User: The target is a type II secretion system protein GspE N-terminal domain-containing protein from unclassified Candidatus Omnitrophota.

Target sequence: MVADSGIFVNKKGRLGEILLNRKMVVRKQLSRALNIQKKDKRFIGEILTTLGFVSEKDVVAALSAQCKLPYIAIDQYDIKQEVLNIIPRQIAFKYCVVPLDCVGNILSIAMSNPLDFSVLQELKQDTSCEIVPFISTRMEIDHALNNLYGGN

Starting minibinder: NLEITEEVKERIRKIIDFLFDNGIMPQIMFGGFNGEPSIFDILKKNGLDVKDVLTKEEIKVKDRAIEAEKKKDAKEIRKLYQRLLVFIYPKLYQ

Co-folded model of the target and the binder:
């Protein structure tokens, strides 16, 4: 839930520090990715995976620990059509999010970077729901978006 | 009104925080991953029955998960435990 207290994203340690502490990267690898990030404003986890220094699963594990948000394998979650309808296709693709379930006024979504607070705020405004992010890999999200929304 | 008491929520949150702080949450949140106990197993060992936090409809999903465990249907177990997790997790942090 993205609430005023920030309960689901209340720990904001740097992803790089978590990866170093877990020995998933070394300082030289992280420094190289950070230098690239100065010109390429992508999420640092994406830069590290593109360079081959970590896997997407390593990034998800570190984000899950940092944010205290669970991982969800989207292809193993049955998403109802009425839940998919809450986030229109254009919005889901624009922000790379997949709606998972809606219970009461709480909309649970999958995203690869739950630290992207602007996406969470936009979704809260657009849906009038409280948004609870869960973490999935970028590849899982892209696959799910094409399978769930891909029909013309 | 099947609201979870604040005392039960706080006990569950402390267990979850401890698991995340020690880097073991990803395996537990997937339920029965590689023979490791699920979060529901860990809660039960700490005197917290998931029945105390689920609605009647959610208990039906839990019962299907138990049946899937008897059949050793790993895909169905993972699917149903993820659904239970998505039901429970927001309730703990509202």

Expert: Every structure and binding outcome discussed here is a computed prediction, not an experimental measurement.

User: The first round is F30→I in the binder's second helix. What happens?

Expert: F30 only grazes target Y71, and the change is predicted to be harmless. I30 rests against target K57 instead, which suggests a peripheral site that accepts either hydrophobic side chain. The starting design remains the baseline.

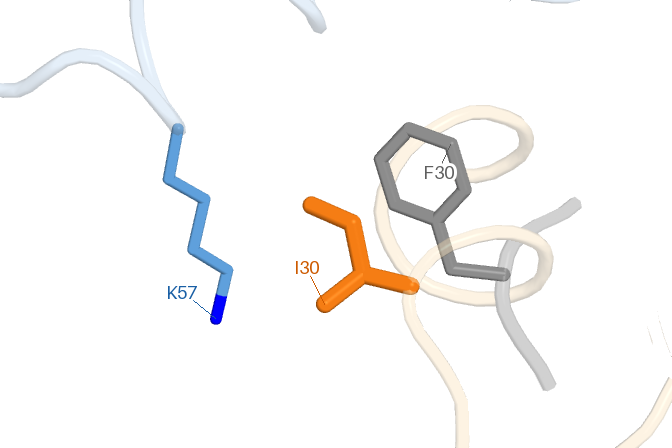
F30→I near target K57, with the old binder overlaid on the new pose, the old side chain gray, the new one orange and the target residue blue. Only one of the repeated predictions is pictured each time, with dashes for its possible hydrogen bonds; the text counts only contacts that most of the models share.

User: What about Q82→L in helix 5?

Expert: Q82 lies against target I72 and A73 and hydrogen-bonds to the backbone of A73 and Q76. The modelled interaction gets weaker, so glutamine stays. Leucine touches target I72, Q76 and Y77, but its side chain cannot form hydrogen bonds, which may be part of the cost.

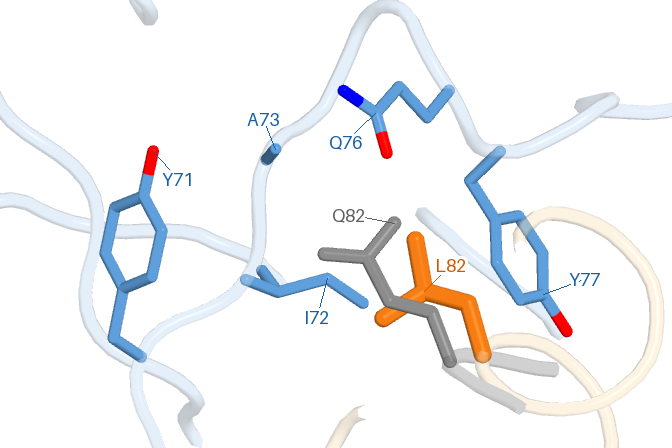
Q82→L beside target I72, A73, Q76 and Y77.

User: And Q94→N, at the binder's C-terminus?

Expert: Q94 contacts target I106. Shortening it leaves the modelled interface about the same. N94 just brushes target S5 and I106, so the original contact probably contributes little. The change is not kept.

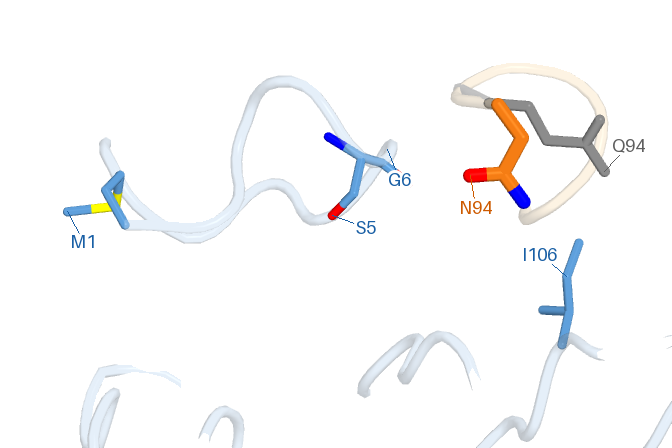
Q94→N with target S5, G6 and I106.

User: How does K75→R in helix 5 fare?

Expert: K75 has no stable contact with the target, and the swap is predicted to be neutral. Arginine keeps the charge and finds no partner either. Elsewhere, binder M29 picks up target Y71 and binder F30 picks up target K57 and V60, without evident benefit. The baseline stands.

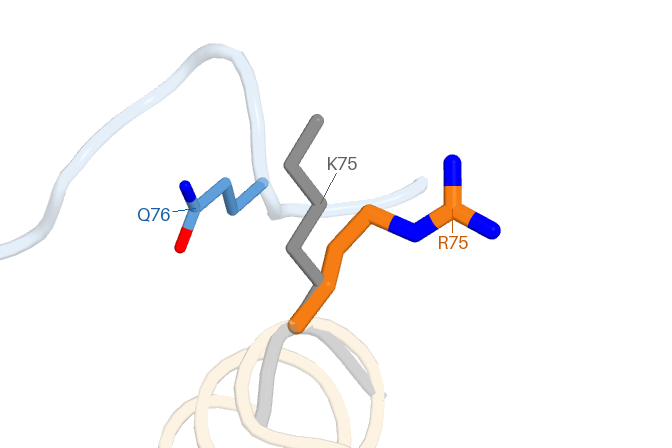
K75→R near target Q76.

User: What does Y89→E do in the same helix?

Expert: Y89 sits against target L69, P70 and F134 and hydrogen-bonds to the backbone of K68. The modelled interface deteriorates sharply, and the change is dropped. The binder can no longer be placed reliably, so there are no new contacts to describe. Glutamate probably fails because it removes both the ring and the hydrogen-bond donor while bringing a charge to a nonpolar patch.

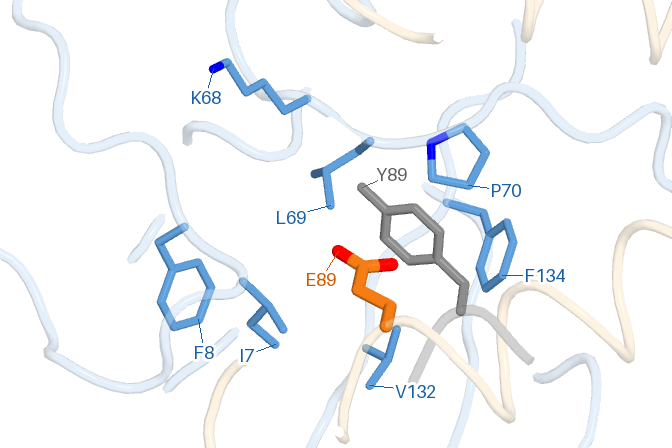
Y89→E among target K68, L69, P70 and F134.

User: Next is R78→S, also in helix 5.

Expert: R78 holds no lasting contact with the target. The change is predicted to be helpful and joins the baseline. S78 hydrogen-bonds to target Q76, and binder M25 meets target Y71, although binder Q82 gives up its bond to the Q76 backbone. A short polar side chain may suit this nearby partner better than a long, flexible one.

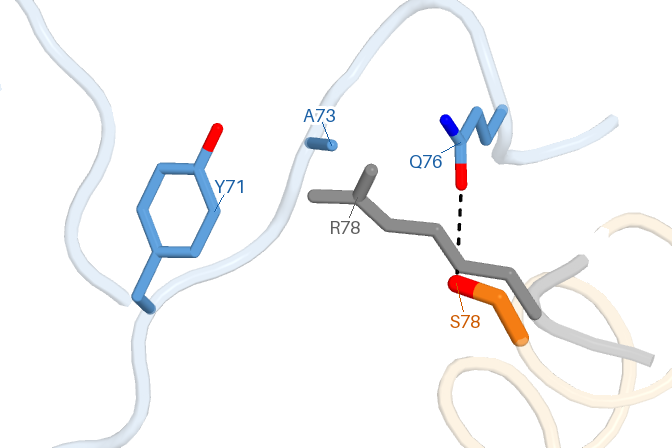
R78→S with target Y71, A73 and Q76.

User: With S78 in place, what about V86→I?

Expert: V86 nestles against target I72, Y77 and F134. Isoleucine is predicted to be harmful, so valine stays. I86 keeps those neighbours and reaches target L100, while binder M25 loses target Y71. The site may already be filled, so that extra bulk nudges the binder out of position.

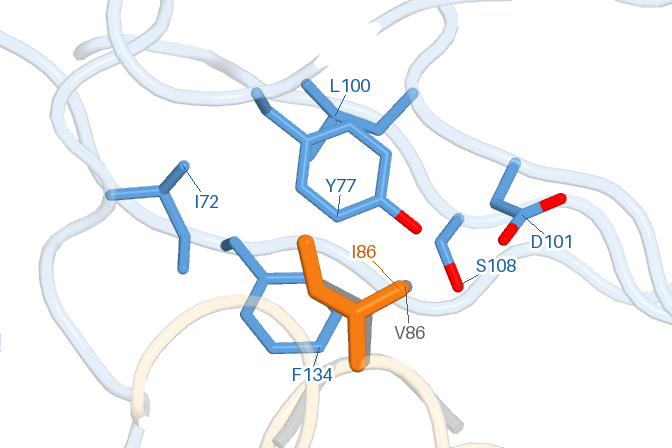
V86→I among target I72, Y77, L100 and F134.

User: And K60→E in helix 4?

Expert: K60 does not engage the target, and reversing its charge is predicted to be harmless. E60 has no partner either, which probably explains the tolerance. Binder R83 loses a hydrogen bond to the backbone of target D78 at no apparent cost. The baseline keeps lysine.

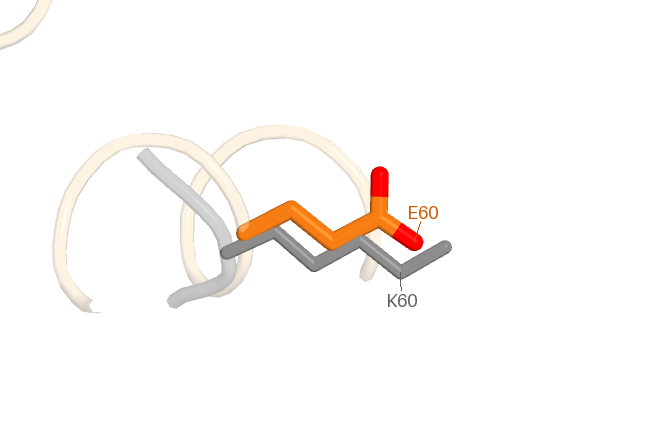
K60→E, with no target residue near enough to be drawn.

User: What happens with Q82→H?

Expert: In this baseline, Q82 touches target I72 and A73 and bonds to the A73 backbone. The modelled interaction gets much weaker, and histidine is discarded. H82 preserves all those contacts and adds target Q76, so its own contacts don't explain the drop. Others rearrange: binder M25 and P26 lose target Y71 and P70, which binder F30 and M29 take up. The rigid ring may disturb how the binder sits.

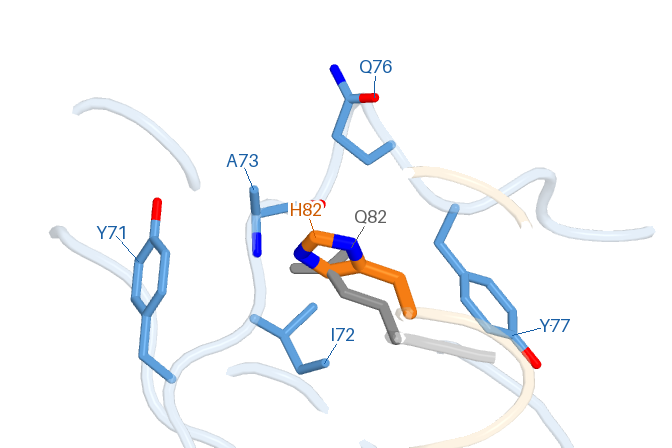
Q82→H beside target I72, A73 and Q76.

User: How about K79→Q in helix 5?

Expert: K79 only skims target Q76 here. The modelled interface deteriorates, so lysine is retained. Q79 lies more fully against Q76, and binder R83 loses its bond to the target D78 backbone, though that loss is harmless with K60→E. Removing a positive charge may matter more, since K79 forms a salt bridge with D78 in the starting model.

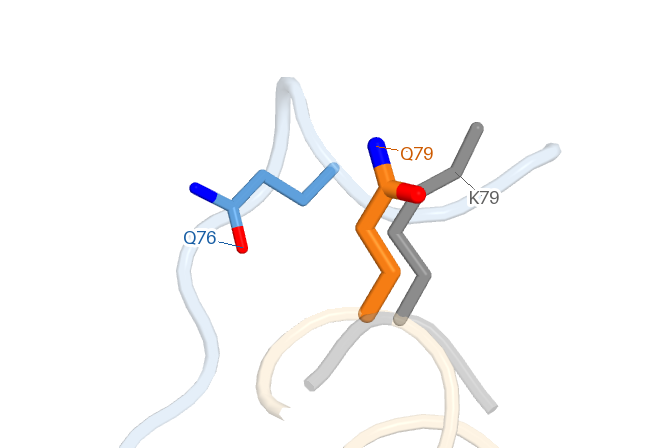
K79→Q next to target Q76.

User: What does Y93→F do, near the end of helix 5?

Expert: Y93 leans on target F8. Removing its hydroxyl is predicted to be harmful, and the baseline is unchanged. F93 touches target V2, F8 and V132, while binder M25 and P26 lose target Y71 and P70. No hydrogen bond from the tyrosine to the target is evident, so the local contacts leave the cause unclear.

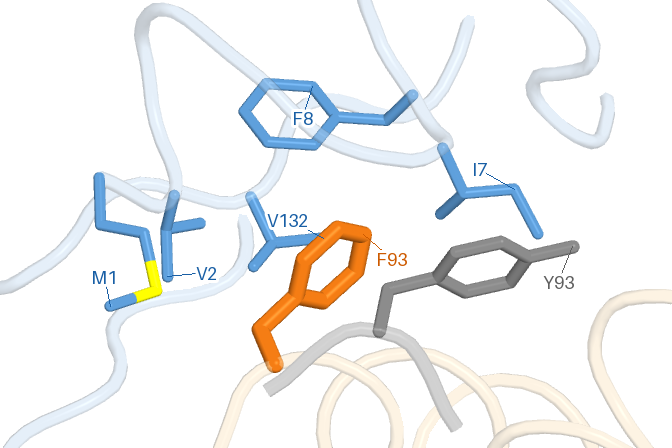
Y93→F with target V2, F8 and V132.

User: And Q82→Y?

Expert: Q82 again starts against target I72 and A73, bonded to the A73 backbone. With tyrosine the modelled interaction gets weaker, and glutamine stays. Y82 spreads over target Y71, I72, A73 and Q76 but lacks the hydrogen bond. Since histidine keeps that bond and fares worse still, the site probably favors glutamine's combination of a slim, flexible shape and a polar tip.

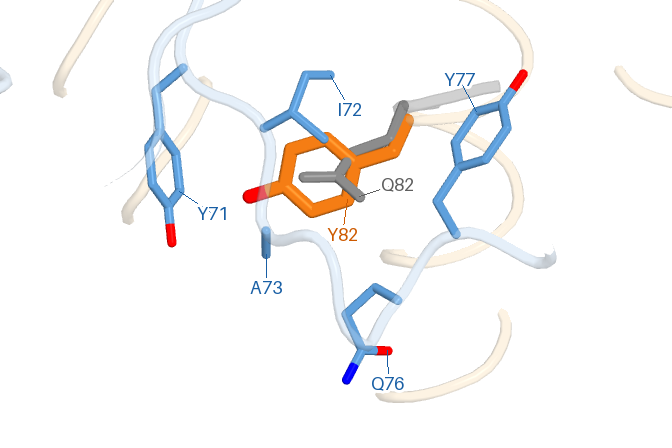
Q82→Y beside target Y71, I72, A73 and Q76.

User: The next round is P90→R, within helix 5.

Expert: P90 rests on target I106 and V132. The modelled interface improves, and this becomes the baseline. R90 forms a salt bridge with target D101 and lies along V103 and I106. The pose shifts too, bringing binder Y89 onto target L69 and binder Y93 onto target I106 and V132. The gain could come from the charge pair or from removing proline, which tends to strain a helix.

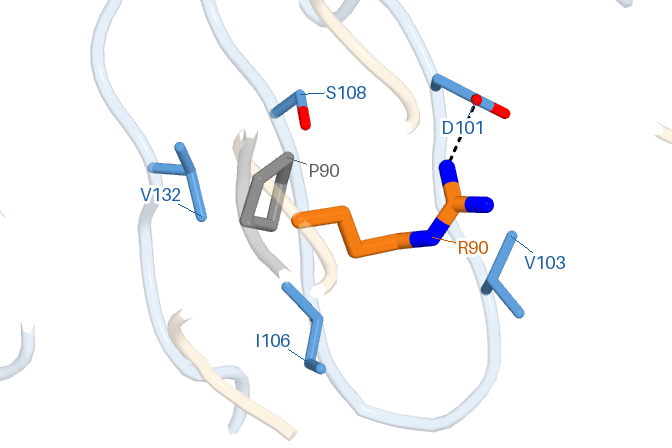
P90→R with target D101, V103, I106 and V132.

User: What about D17→Y in helix 1?

Expert: D17 touches target F8 and forms a salt bridge with K68. The change is predicted to be harmless, but is not adopted. Y17 lies against K68, so contact with the ring may offset the lost charge pair.

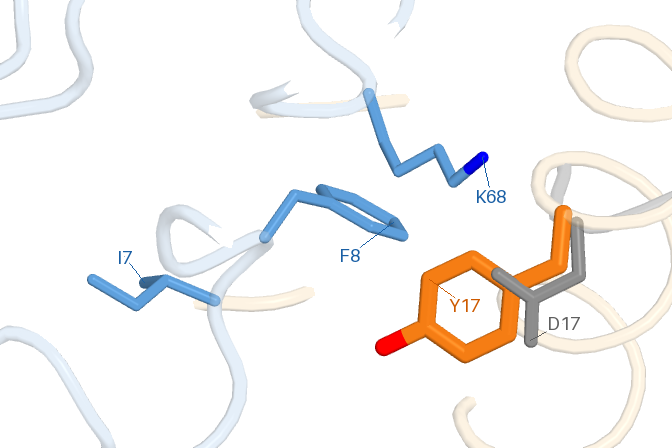
D17→Y near target I7, F8 and K68.

User: How does R90→A fare?

Expert: R90 pairs with target D101 and contacts V103 and I106. The modelled interaction holds about steady, and arginine remains in the baseline. A90 touches only I106, so the salt bridge appears dispensable. This suggests that the earlier gain comes mostly from replacing proline with a residue that suits a helix.

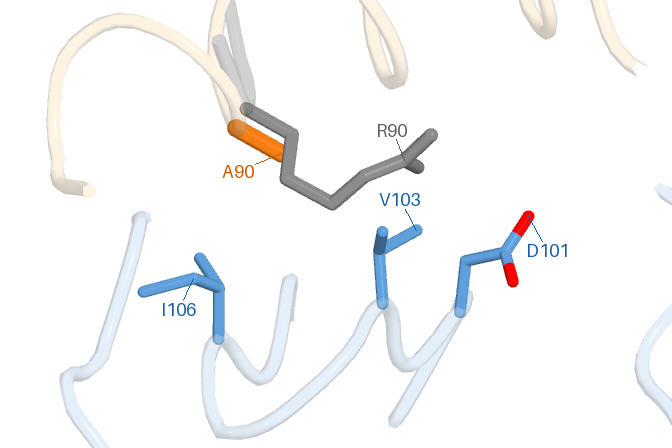
R90→A beside target D101, V103 and I106.

User: And L92→V in helix 5?

Expert: L92 makes only glancing contact with target G6 and I7. Valine makes little predicted difference and is not carried forward. V92 meets target F8, while binder Y93 trades target I106 for L69 and P133. This edge of the interface seems able to rearrange at little cost.

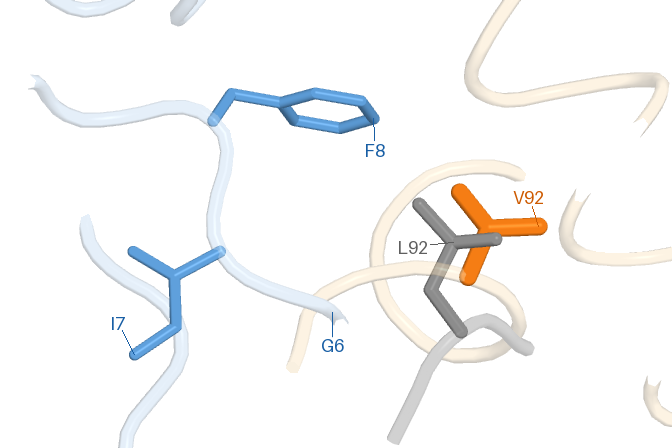
L92→V with target G6, I7 and F8.

User: What does Y93→F do now that the baseline carries R90?

Expert: Y93 now touches target A3, I7, I106 and V132. This time the change is predicted to be harmless, though tyrosine stays. F93 retains I106 and V132, and binder L92 picks up target I7. The shifted pose probably accounts for the different outcome, since the ring now has different neighbours.

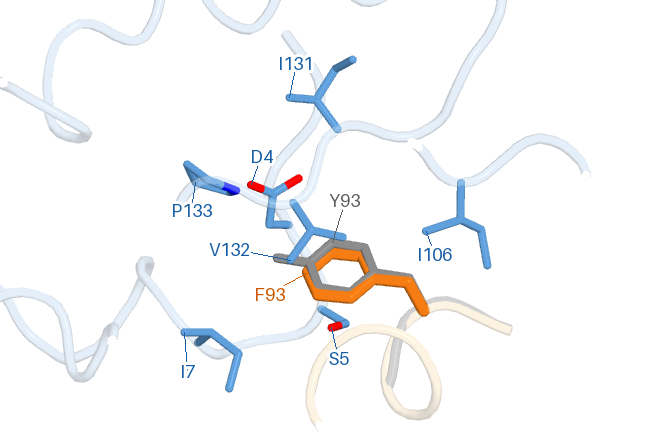
Y93→F among target I7, I106, V132 and P133.

User: Which design comes out best, and what does this target want from a binder?

Expert: The best design carries R78→S/P90→R. Its predicted interaction is much stronger than that of the starting design, and its interface is modelled with confidence.

Final sequence: NLEITEEVKERIRKIIDFLFDNGIMPQIMFGGFNGEPSIFDILKKNGLDVKDVLTKEEIKVKDRAIEAEKKKDAKEISKLYQRLLVFIYRKLYQ

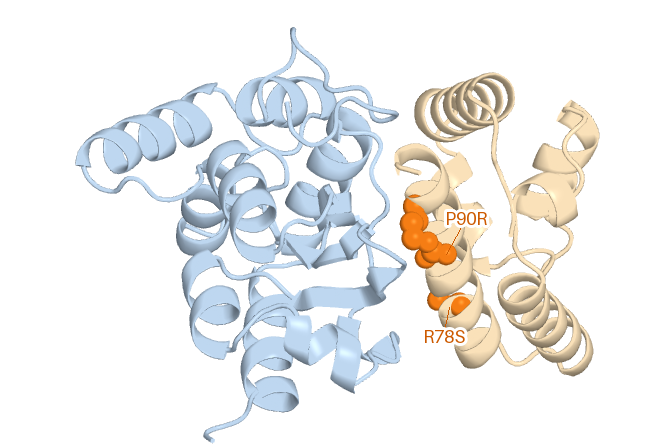
The whole final complex, with the target pale blue, the binder pale orange and the side chains from R78→S/P90→R as orange spheres.

The predictions favor an interface carried mainly by binder helix 5. At position 89 they favor tyrosine, whose ring covers target I7, L69, P70 and F134 while it bonds to the K68 backbone. Position 86 suits a compact valine against target Y77 and F134. Position 82 suits glutamine, bonded to the target A73 backbone, and position 78 a small polar serine that reaches target Q76.

At position 90 a helix-friendly residue seems to matter more than charge, as arginine and alanine perform alike. Lysine is preferred to glutamine at 79, near target D78. At 93, tyrosine is the safer aromatic, because phenylalanine matches it in only one of the two backgrounds.

Helix 1 adds binder F20 against target S64, K68 and L69, and binder D17 and D21 pair with K68, although D17 can give way to tyrosine. Binder R83 and L85 rest on target Y77 and P70, but their preferences, like those of F20 and D21, are untested.

The predictions argue most strongly against glutamate at 89 and histidine at 82, and also against leucine or tyrosine at 82, isoleucine at 86 and proline at 90. In the centre of this site they favor a close fit over a larger side chain that merely touches more of the target.